# Mutating an antibody Fv against a Finegoldia G5 domain-containing protein

The target was a G5 domain-containing protein from Finegoldia.

Target sequence: MKKYGEDVAIVEENPKPTKIYDNNLRQGEQIVIKKGTPTIKKLYYEDINGQPTIKKEEIIEEGSPTVIRVGTKGIVNDLNVSKSDM

Starting Fv, with VH and VL each numbered sequentially: VH: EVQLVESGGGLVQPGGSLRLSCATSGYLLIFGAIHWVRQAPGKGLEWVASIKYKSDKTNYNQRFKGRFTISLDKSKRTAYLQMNSLRAEDTAVYYCASNLNDYLDYWGQGTLVTVSS VL: DIQMTQSPSSLSASVGDRVTITCRASQSVEYEDLDLLHWYQQKPGKAPKVLISYAVVLESGVPSRFSGSGSGTDFTLTISSLQPEDFATYYCQHSLNDPLTFGQGTKVEIK

Predicted starting complex, target first:
């Protein structure tokens, strides 16, 4: 039996957006093409020394990021930025 | 669900002290921080301080130069803002807020602090 | 510290007008290819509510007449057809580093 509130909590965690680059879209345009979904986690708690402590995490549903299409049409120098300094 | 309730506001004399409380519910706080944000009457929003739940790491708006201290009692799920050496310009509604993401997802309704003779 | 400057400080417009609000950061707010710039709406007597995150992502339940654009240091919030319920003050805010700072706000009044 847990001492601290409910022994289980459901938490929704939003993945950060991701960008994809598209040379068919004008520079400066950004379009959300897919609305993300949260990762849904089930957290199990136990009260240890007066503080709630997470004992176990389960991912119930893996989320997906919001996808942003970013235009590059008319950008020449940015497409030529070298990865050679890596 | 996440819920934030501020308390402890009121009238205080210049040079006085006051401690605000932010009672929180829900376990989302484990992923983020508690923030204090204030708003003087008719003015904009001003970030005051934050404390991260897991690390207890605190951050302050340098404008308040050690007059304000944020703290967290994890067993009570309550954040505090200790305000010392209060001035008339500290008169504001004080909000607590929290984040799940990189922005302030959740806000309380605010508590009014009035610093006046 | 990153200064956030909004323009205009206030505006008055008619229902149906297109409204734009700009926000300029004193330095780039980009981190790992994302602009950590967010827009909030605050109605009188209420706490702020996030409208747009990461410059362009419309939050759940926010009407499609709201949109955000920009990157780096220069950002714009647009209301394509102003409605009476859009009377509010709008704030931009960066979350790149401490201190978090807000723009000074833009008060939108309906004529």
């Amino acid at each position: 039996m847990k001492k601290y509130g409910e022994d289980v909590a459901i938490v929704e965690e939003n993945p950060k957006p991701t960008k994809i680059y598209d040379n068919n879209l004008r520079q400066g345009e950004q379009i959300v093409i897919k609305k993300g979904t949260p990762t849904i986690k089930k957290l199990y708690y136990e009260d240890i020394n007066g503080q709630p402590t997470i004992k176990k995490e389960e991912i119930i549903e893996e989320g997906s990021p919001t996808v942003i299409r970013v235009g590059t049409k008319g950008i020449v120098n940015d497409l030529n930025v070298s990865k050679s300094d890596m | 669900e996440v819920q934030l309730v501020e308390s402890g506001g009121g009238l205080v004399q210049p040079g006085g002290s006051l401690r605000l409380s932010c009672a929180t519910s829900g376990y989302l706080l484990i992923f983020g921080a508690i923030h204090w944000v204030r708003q003087a009457p008719g003015k904009g929003l001003e970030w005051v301080a934050s404390i991260k739940y897991k690390s207890d790491k605190t951050n302050y708006n340098q404008r308040f130069k050690g007059r304000f201290t944020i703290s967290l009692d994890k067993s009570k799920r309550t954040a505090y803002l200790q305000m010392n050496s209060l001035r008339a310009e500290d008169t504001a509604v004080y909000y607590c807020a929290s984040n799940l993401n990189d922005y302030l997802d959740y806000w309380g309704q605010g508590t009014l602090v009035t610093v006046s003779s | 510290d990153i200064q956030m400057t909004q323009s205009p400080s206030s505006l008055s417009a008619s229902v149906g007008d297109r409204v734009t609000i700009t926000c300029r950061a004193s330095q780039s707010v980009e981190y790992e290819d994302l602009d950590l710039l967010h827009w909030y709406q605050q109605k009188p007597g209420k706490a702020p509510k996030v409208l747009i995150s990461y410059a362009v992502v419309l939050e759940s339940g926010v009407p499609s007449r709201f949109s955000g654009s920009g990157s780096g240091t220069d950002f714009t919030l647009t209301i394509s057809s102003l409605q009476p319920e859009d009377f509010a003050t709008y704030y931009c805010q960066h979350s790149l580093n401490d201190p978090l700072t807000f723009g000074q706000g833009t008060k939108v009044e309906i004529k």

All structures and binding outcomes here were predicted by computation, and none was measured in an assay.

## 1. VH Tyr27 to Arg, VH Asp102 to Thr

The starting design served as the template, the best design so far. Its VH Tyr27, in CDR-H1, rested on target Ala9 and Tyr45, while VH Asp102, in CDR-H3, formed a salt bridge with target Lys16. With Arg and Thr in their places, predicted affinity declined. No reliable pose emerged. Losing either the aromatic packing or the charge pair could have been responsible.

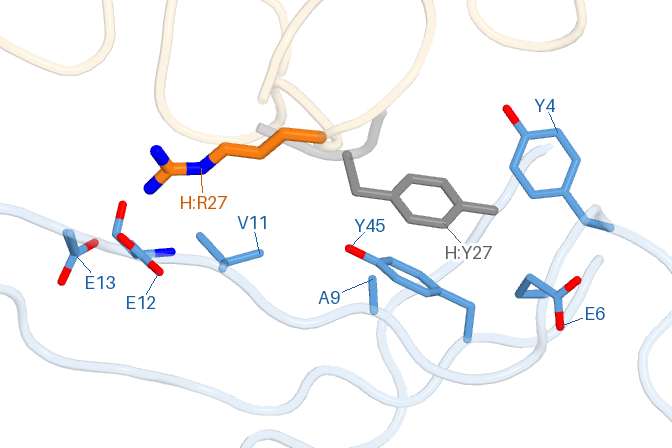
VH Tyr27 to Arg, overlaid on the template's pose near target Ala9, Val11 and Tyr45, with the old side chain gray, the new one orange and target residues blue. Throughout, dashed lines are the polar contacts of just the one model drawn; the text counts only contacts that most of the models share.

## 2. VH Asp102 to Met

Here the partner of target Lys16, VH Asp102, alone became Met. Affinity was estimated to be far lower than the template's, and the mutant could not be placed with confidence. Neutral methionine cannot form a salt bridge, which suggested that this one mattered.

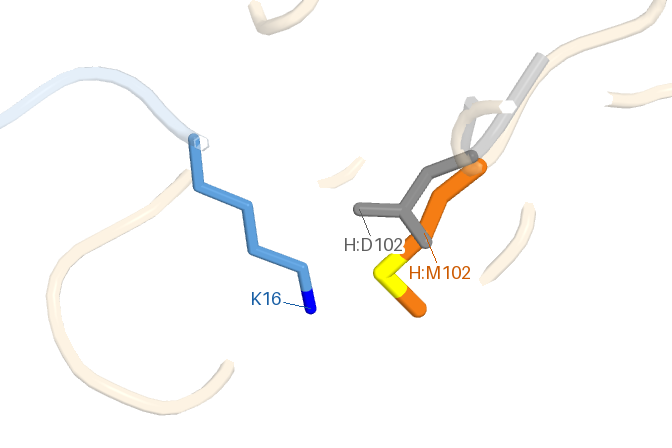
VH Asp102 to Met, overlaid on the template's pose beside target Lys16.

## 3. VH Phe31 to Gly, VL Leu34 to Ile

VH Phe31 lay against target Leu43, and VL Leu34, in CDR-L1, against target Lys16 and Pro17. Introducing Gly and Ile was expected to leave binding about the same, so the template stayed.

Gly31 made no lasting contact, and Ile34 kept only Pro17. VL Val57 also left Pro17, but VH Asn101 now packed against target Asn14 and hydrogen-bonded to its backbone. That gain may have offset the losses, or the Phe31 ring may have contributed little.

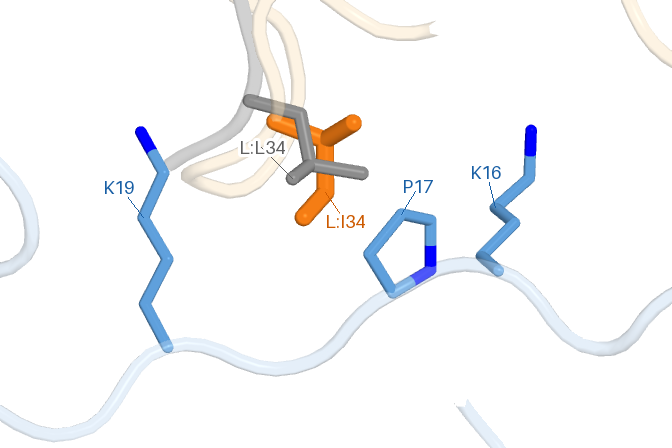
VL Leu34 to Ile, with target Lys16, Pro17 and Lys19.

## 4. VL Val56 to Ala

VL Val56, in CDR-L2, nestled against target Gln30 and Ile68. Bearing Ala instead, the Fv was predicted to bind far less strongly, and its pose was uncertain. Alanine lacks valine's two branching methyl groups and probably left this patch underfilled.

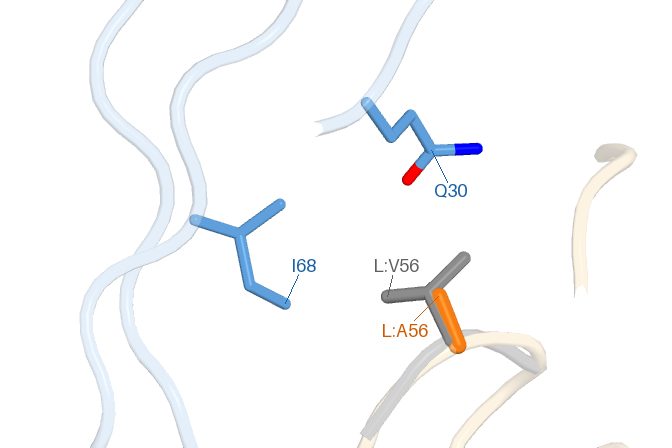
VL Val56 to Ala, overlaid on the template's pose near target Gln30 and Ile68.

## 5. VL Asp35 to Met

VL Asp35, in CDR-L1, formed a salt bridge with target Lys19. When the Met mutant was compared with the template, its predicted binding was judged far worse. No dependable pose was found. As at VH Asp102, the likely cost was depriving a target lysine of its acidic partner.

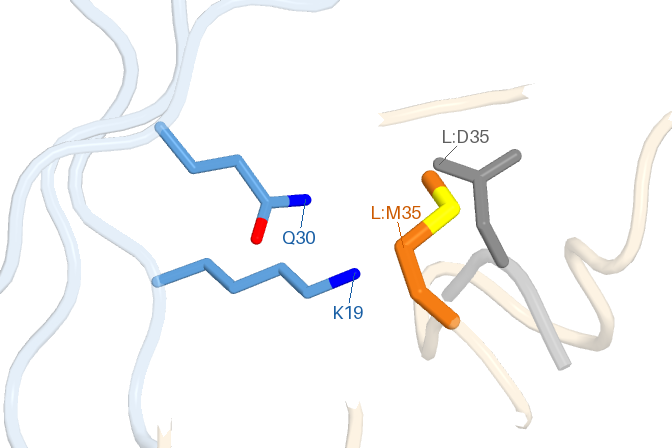
VL Asp35 to Met, with target Lys19 and Gln30.

## 6. VL Leu34 to Tyr, VL Val57 to Leu

Both old residues touched target Pro17, with VL Leu34 also reaching Lys16 and VL Val57 reaching Thr66. The Tyr and Leu mutations brought a steep decline in predicted affinity and no trustworthy pose. Larger side chains may have crowded the proline, though neither mutation could be blamed individually.

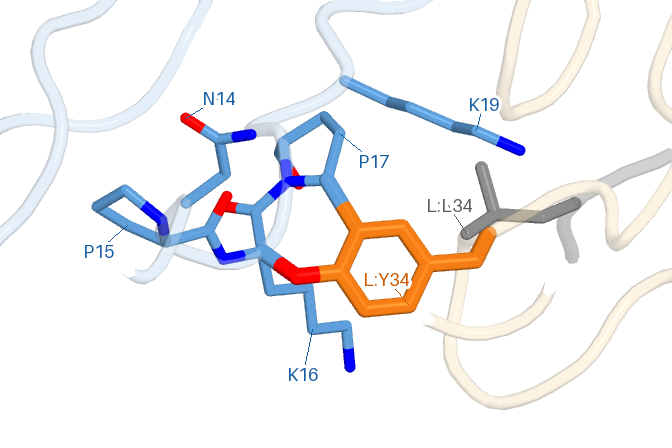
VL Leu34 to Tyr, with target Asn14, Pro15, Lys16, Pro17 and Lys19.

## 7. VH Ile30 to Leu, VL Val57 to Ile

VH Ile30, in CDR-H1, packed against target Ile54, and VL Val57 against target Pro17 and Thr66. With Leu and Ile respectively, affinity was estimated to be lower than the template's. Both mutations were conservative, and without a credible pose the decline went unexplained.

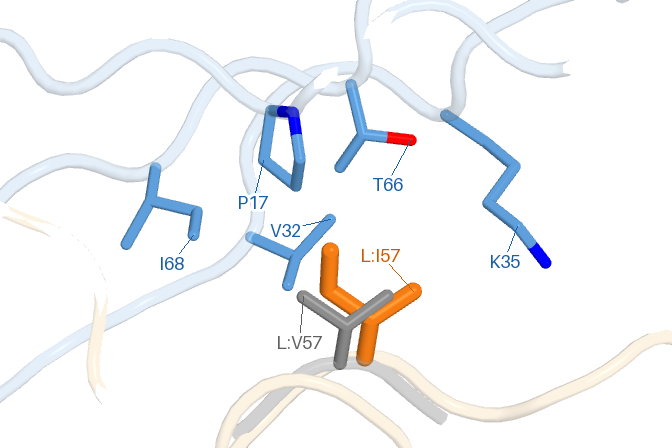
VL Val57 to Ile, with target Pro17, Thr66 and Ile68.

## 8. VH Leu100 to Phe, VH Asp102 to Glu

In CDR-H3, VH Leu100 only grazed target Glu12 and Glu13, while VH Asp102 paired with target Lys16. Adding Phe and Glu was expected to make binding far weaker, and the pose was unresolved. Keeping the negative charge was evidently not enough in this pair. Glutamate's extra length may have misaligned the salt bridge, or the ring may have fitted poorly.

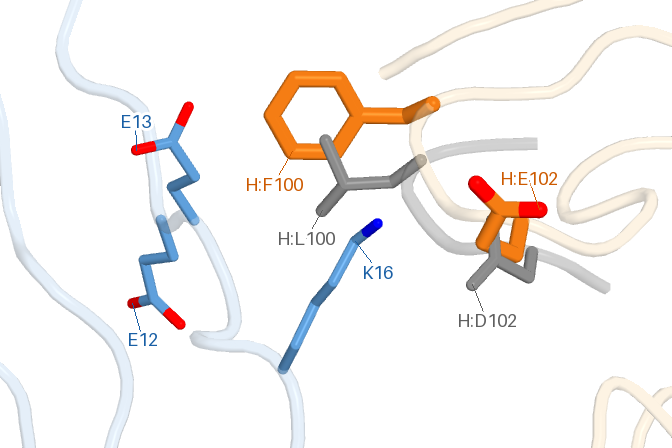
VH Leu100 to Phe and VH Asp102 to Glu, with target Glu12, Glu13 and Lys16.

## 9. VH Phe31 to Ile

VH Phe31 still leaned on target Leu43. Carrying Ile there, the Fv was predicted to bind more strongly, and this mutant became the template.

Ile31 merely brushed target Ile54, so direct contacts did not account for the gain. Together with the tolerated glycine in mutant 3, the result suggested that the ring was dispensable and that a smaller residue might let the loop settle better.

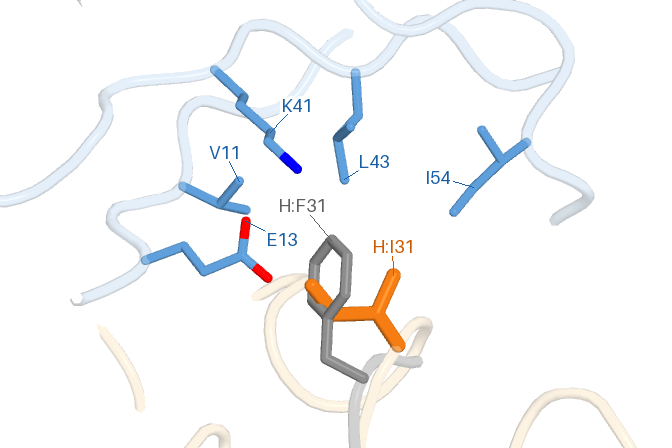
VH Phe31 to Ile, with target Val11, Leu43 and Ile54.

## 10. VH Leu29 to Phe, VL Glu32 to Asp

Neither VH Leu29 in CDR-H1 nor VL Glu32 in CDR-L1 touched the target consistently. Against the template, the Phe and Asp mutant's predicted binding was judged better, and both mutations were carried forward.

The new residues made no steady contact either, but target Tyr45 switched partners from VH Tyr27 to VH Ile30. This hinted at an indirect adjustment of CDR-H1, without showing which mutation caused the improvement.

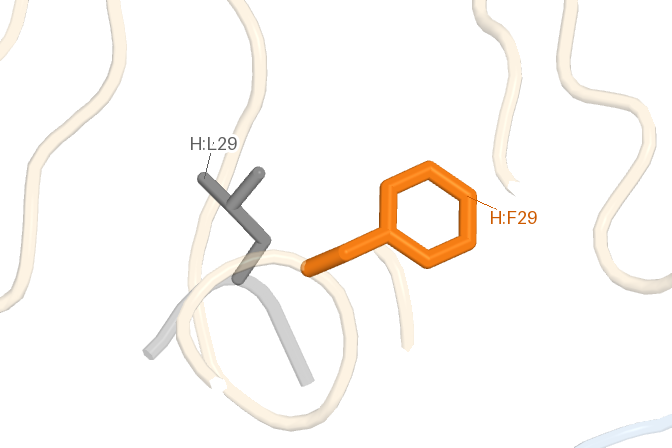
VH Leu29 to Phe, with no target residue near enough to be drawn.

## 11. VH Ile30 to Leu

VH Ile30 now touched target Tyr45 and Ile54. Changing it to Leu improved predicted affinity, giving a new template.

Leu30 kept both contacts and added target Leu43 and Pro52. In this model, VH Phe29 also met Tyr45 and Pro52, VH Ile31 met Val11 and Leu43, and VH Tyr27 lay on Val11. Leucine branches farther from the backbone than isoleucine, which probably suited this hydrophobic strand surface. The same mutation had fared differently in mutant 7, where it had a companion mutation and different loop neighbors.

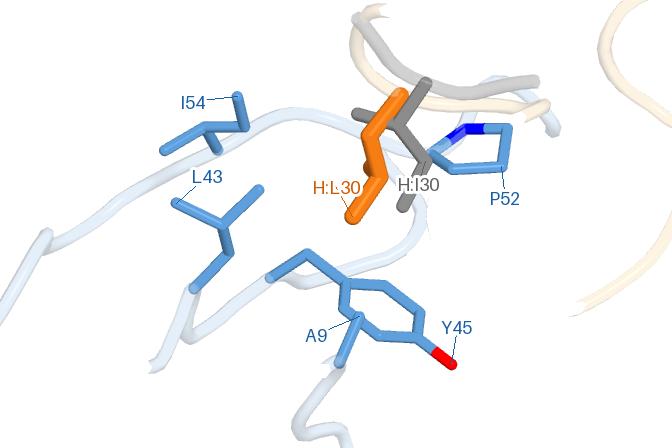
VH Ile30 to Leu, with target Leu43, Tyr45, Pro52 and Ile54.

## 12. VL Val57 to Ile, VL Leu96 to Val

VL Val57 sat on target Pro17 and Thr66, whereas VL Leu96, in CDR-L3, had no regular target contact. The Ile and Val mutant's affinity was estimated to be close to the template's, and neither mutation was kept. Ile57 additionally reached target Ile68, while Val96 stayed out of contact. An extra methyl group apparently fitted here, without a clear benefit.

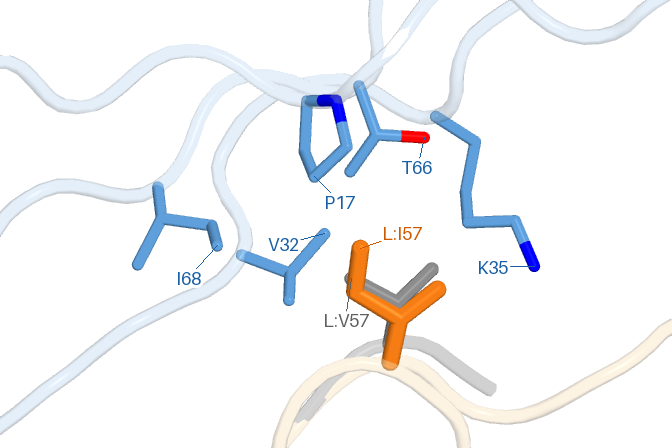
VL Val57 to Ile, with target Pro17, Thr66 and Ile68.

## 13. VH Phe29 to Val, VH Asn101 to Arg

VH Phe29 packed against target Tyr45 and Pro52, and VH Asn101 hydrogen-bonded to the backbone of target Asn14. Introducing Val and Arg was expected to weaken binding greatly.

Arg101 kept the hydrogen bond and added packing on Asn14, but Val29 lost touch with the target and the pose shifted. VH Leu30 left Leu43 and VH Ile31 left Val11. VH Tyr27 moved from Val11 to Ala9 and Tyr45, and VH Leu28 took up Val11. Losing the ring plausibly unsettled CDR-H1, although arginine could have contributed.

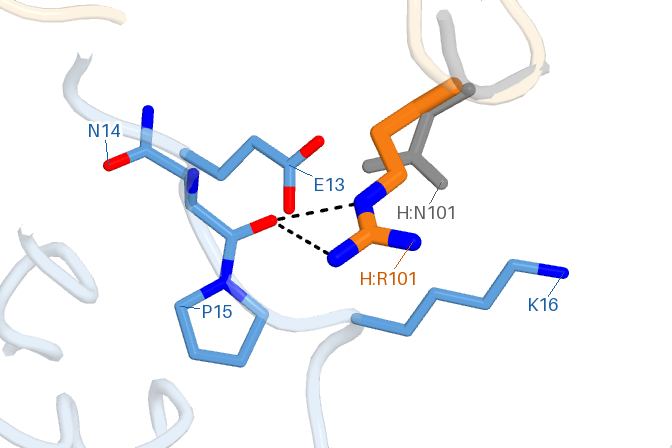
VH Asn101 to Arg, with target Glu13, Asn14, Pro15 and Lys16.

## 14. VH Phe29 to Leu

This mutation alone returned VH Phe29, the partner of target Tyr45 and Pro52, to its original Leu. The Fv was predicted to bind far less strongly.

Leu29 made no stable contact, and VH Leu30 and Ile31 both lost target Leu43. A new hydrogen bond from VH Tyr53 to the backbone of target Pro52 did not compensate. Aromatic rings pack well against tyrosine and proline, and this one apparently also held its neighbors in place.

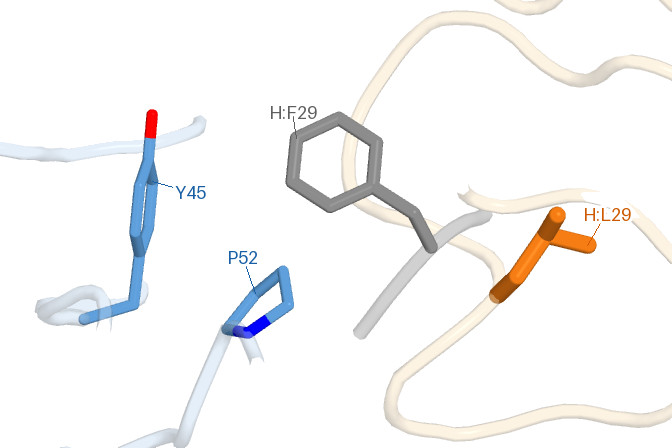
VH Phe29 to Leu, with target Tyr45 and Pro52.

## 15. VH Tyr27 to Arg, VL Leu58 to Trp

VH Tyr27 rested on target Val11, and VL Leu58, in CDR-L2, made a backbone hydrogen bond to target Lys35. The Arg and Trp mutant's predicted binding was judged worse than the template's.

Both contacts survived. Arg27 also hydrogen-bonded to the backbone of target Ile10, and Trp58 packed against target Val32 and Lys35. These added contacts left the decline unexplained.

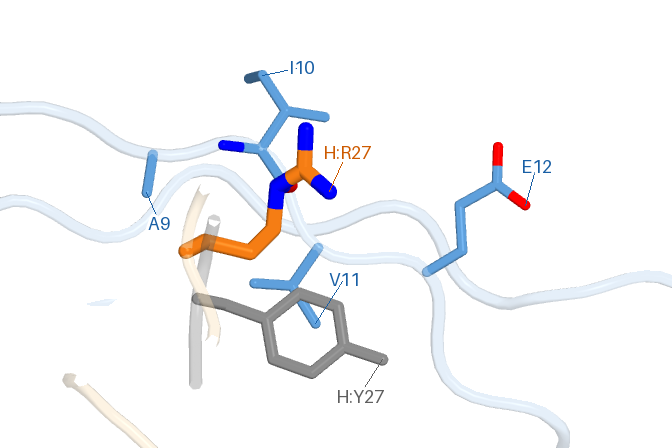
VH Tyr27 to Arg, with target Ala9, Ile10, Val11 and Glu12.

## 16. VL Asp33 to Pro

VL Asp33, in CDR-L1, made a backbone hydrogen bond to target Lys19 and another hydrogen bond to target Tyr21. With Pro there, predicted affinity declined from the template's.

Pro33 retained the backbone bond and packed against Lys19, but the Tyr21 bond disappeared. Proline's side chain cannot accept a hydrogen bond, which probably explained the loss, though its rigidity may also have mattered.

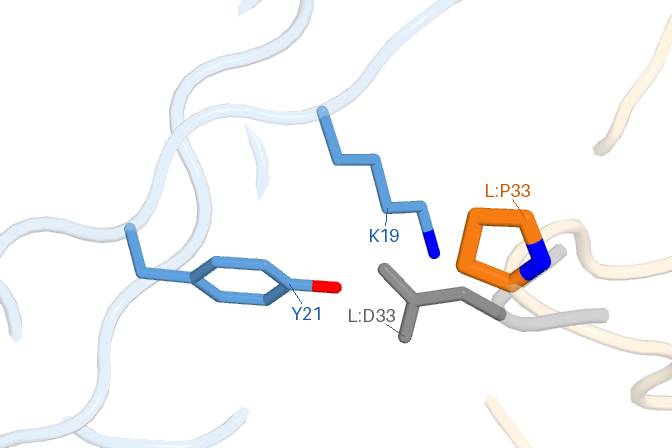
VL Asp33 to Pro, with target Lys19 and Tyr21.

## The final design

Mutant 11 was the best overall, combining VH Leu29 to Phe, Ile30 to Leu and Phe31 to Ile with VL Glu32 to Asp. It was predicted to bind far better than the starting Fv, with a confidently modelled interface.

Final sequence: VH: EVQLVESGGGLVQPGGSLRLSCATSGYLFLIGAIHWVRQAPGKGLEWVASIKYKSDKTNYNQRFKGRFTISLDKSKRTAYLQMNSLRAEDTAVYYCASNLNDYLDYWGQGTLVTVSS VL: DIQMTQSPSSLSASVGDRVTITCRASQSVEYDDLDLLHWYQQKPGKAPKVLISYAVVLESGVPSRFSGSGSGTDFTLTISSLQPEDFATYYCQHSLNDPLTFGQGTKVEIK

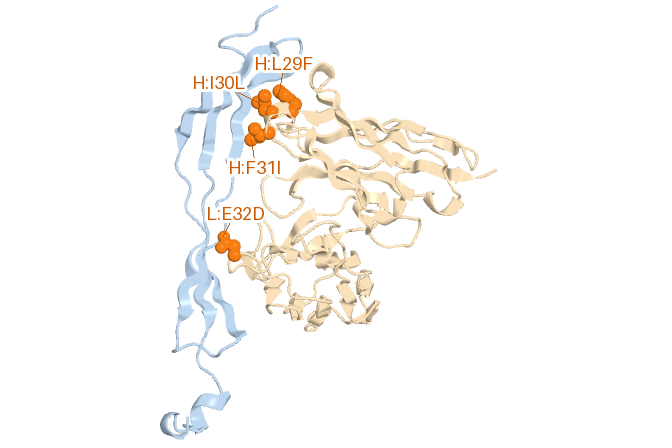
The final complex, with the target pale blue, the Fv pale orange and the side chains that differ from the start as orange spheres.

## What the predictions favored

The target's strand surface at Val11, Leu43, Tyr45, Pro52 and Ile54 favored a cooperating hydrophobic set in CDR-H1: aromatic Phe at VH 29, Leu at VH 30 and Ile at VH 31. Target Lys16 and Lys19 favored aspartates at VH 102 and VL 35, and target Tyr21 a hydrogen-bond acceptor at VL 33. Modest aliphatic side chains suited VL 34 and 57 around target Pro17, and Val suited VL 56 against target Gln30 and Ile68.

The predictions argued against replacing those aspartates with neutral residues or shrinking VH Phe29 or VL Val56. Arg at VH 27 and bulky residues at VL 34, VL 58 or VH 100 also fared poorly, though only paired mutants tested them. Extra contacts alone did not ensure better predicted binding.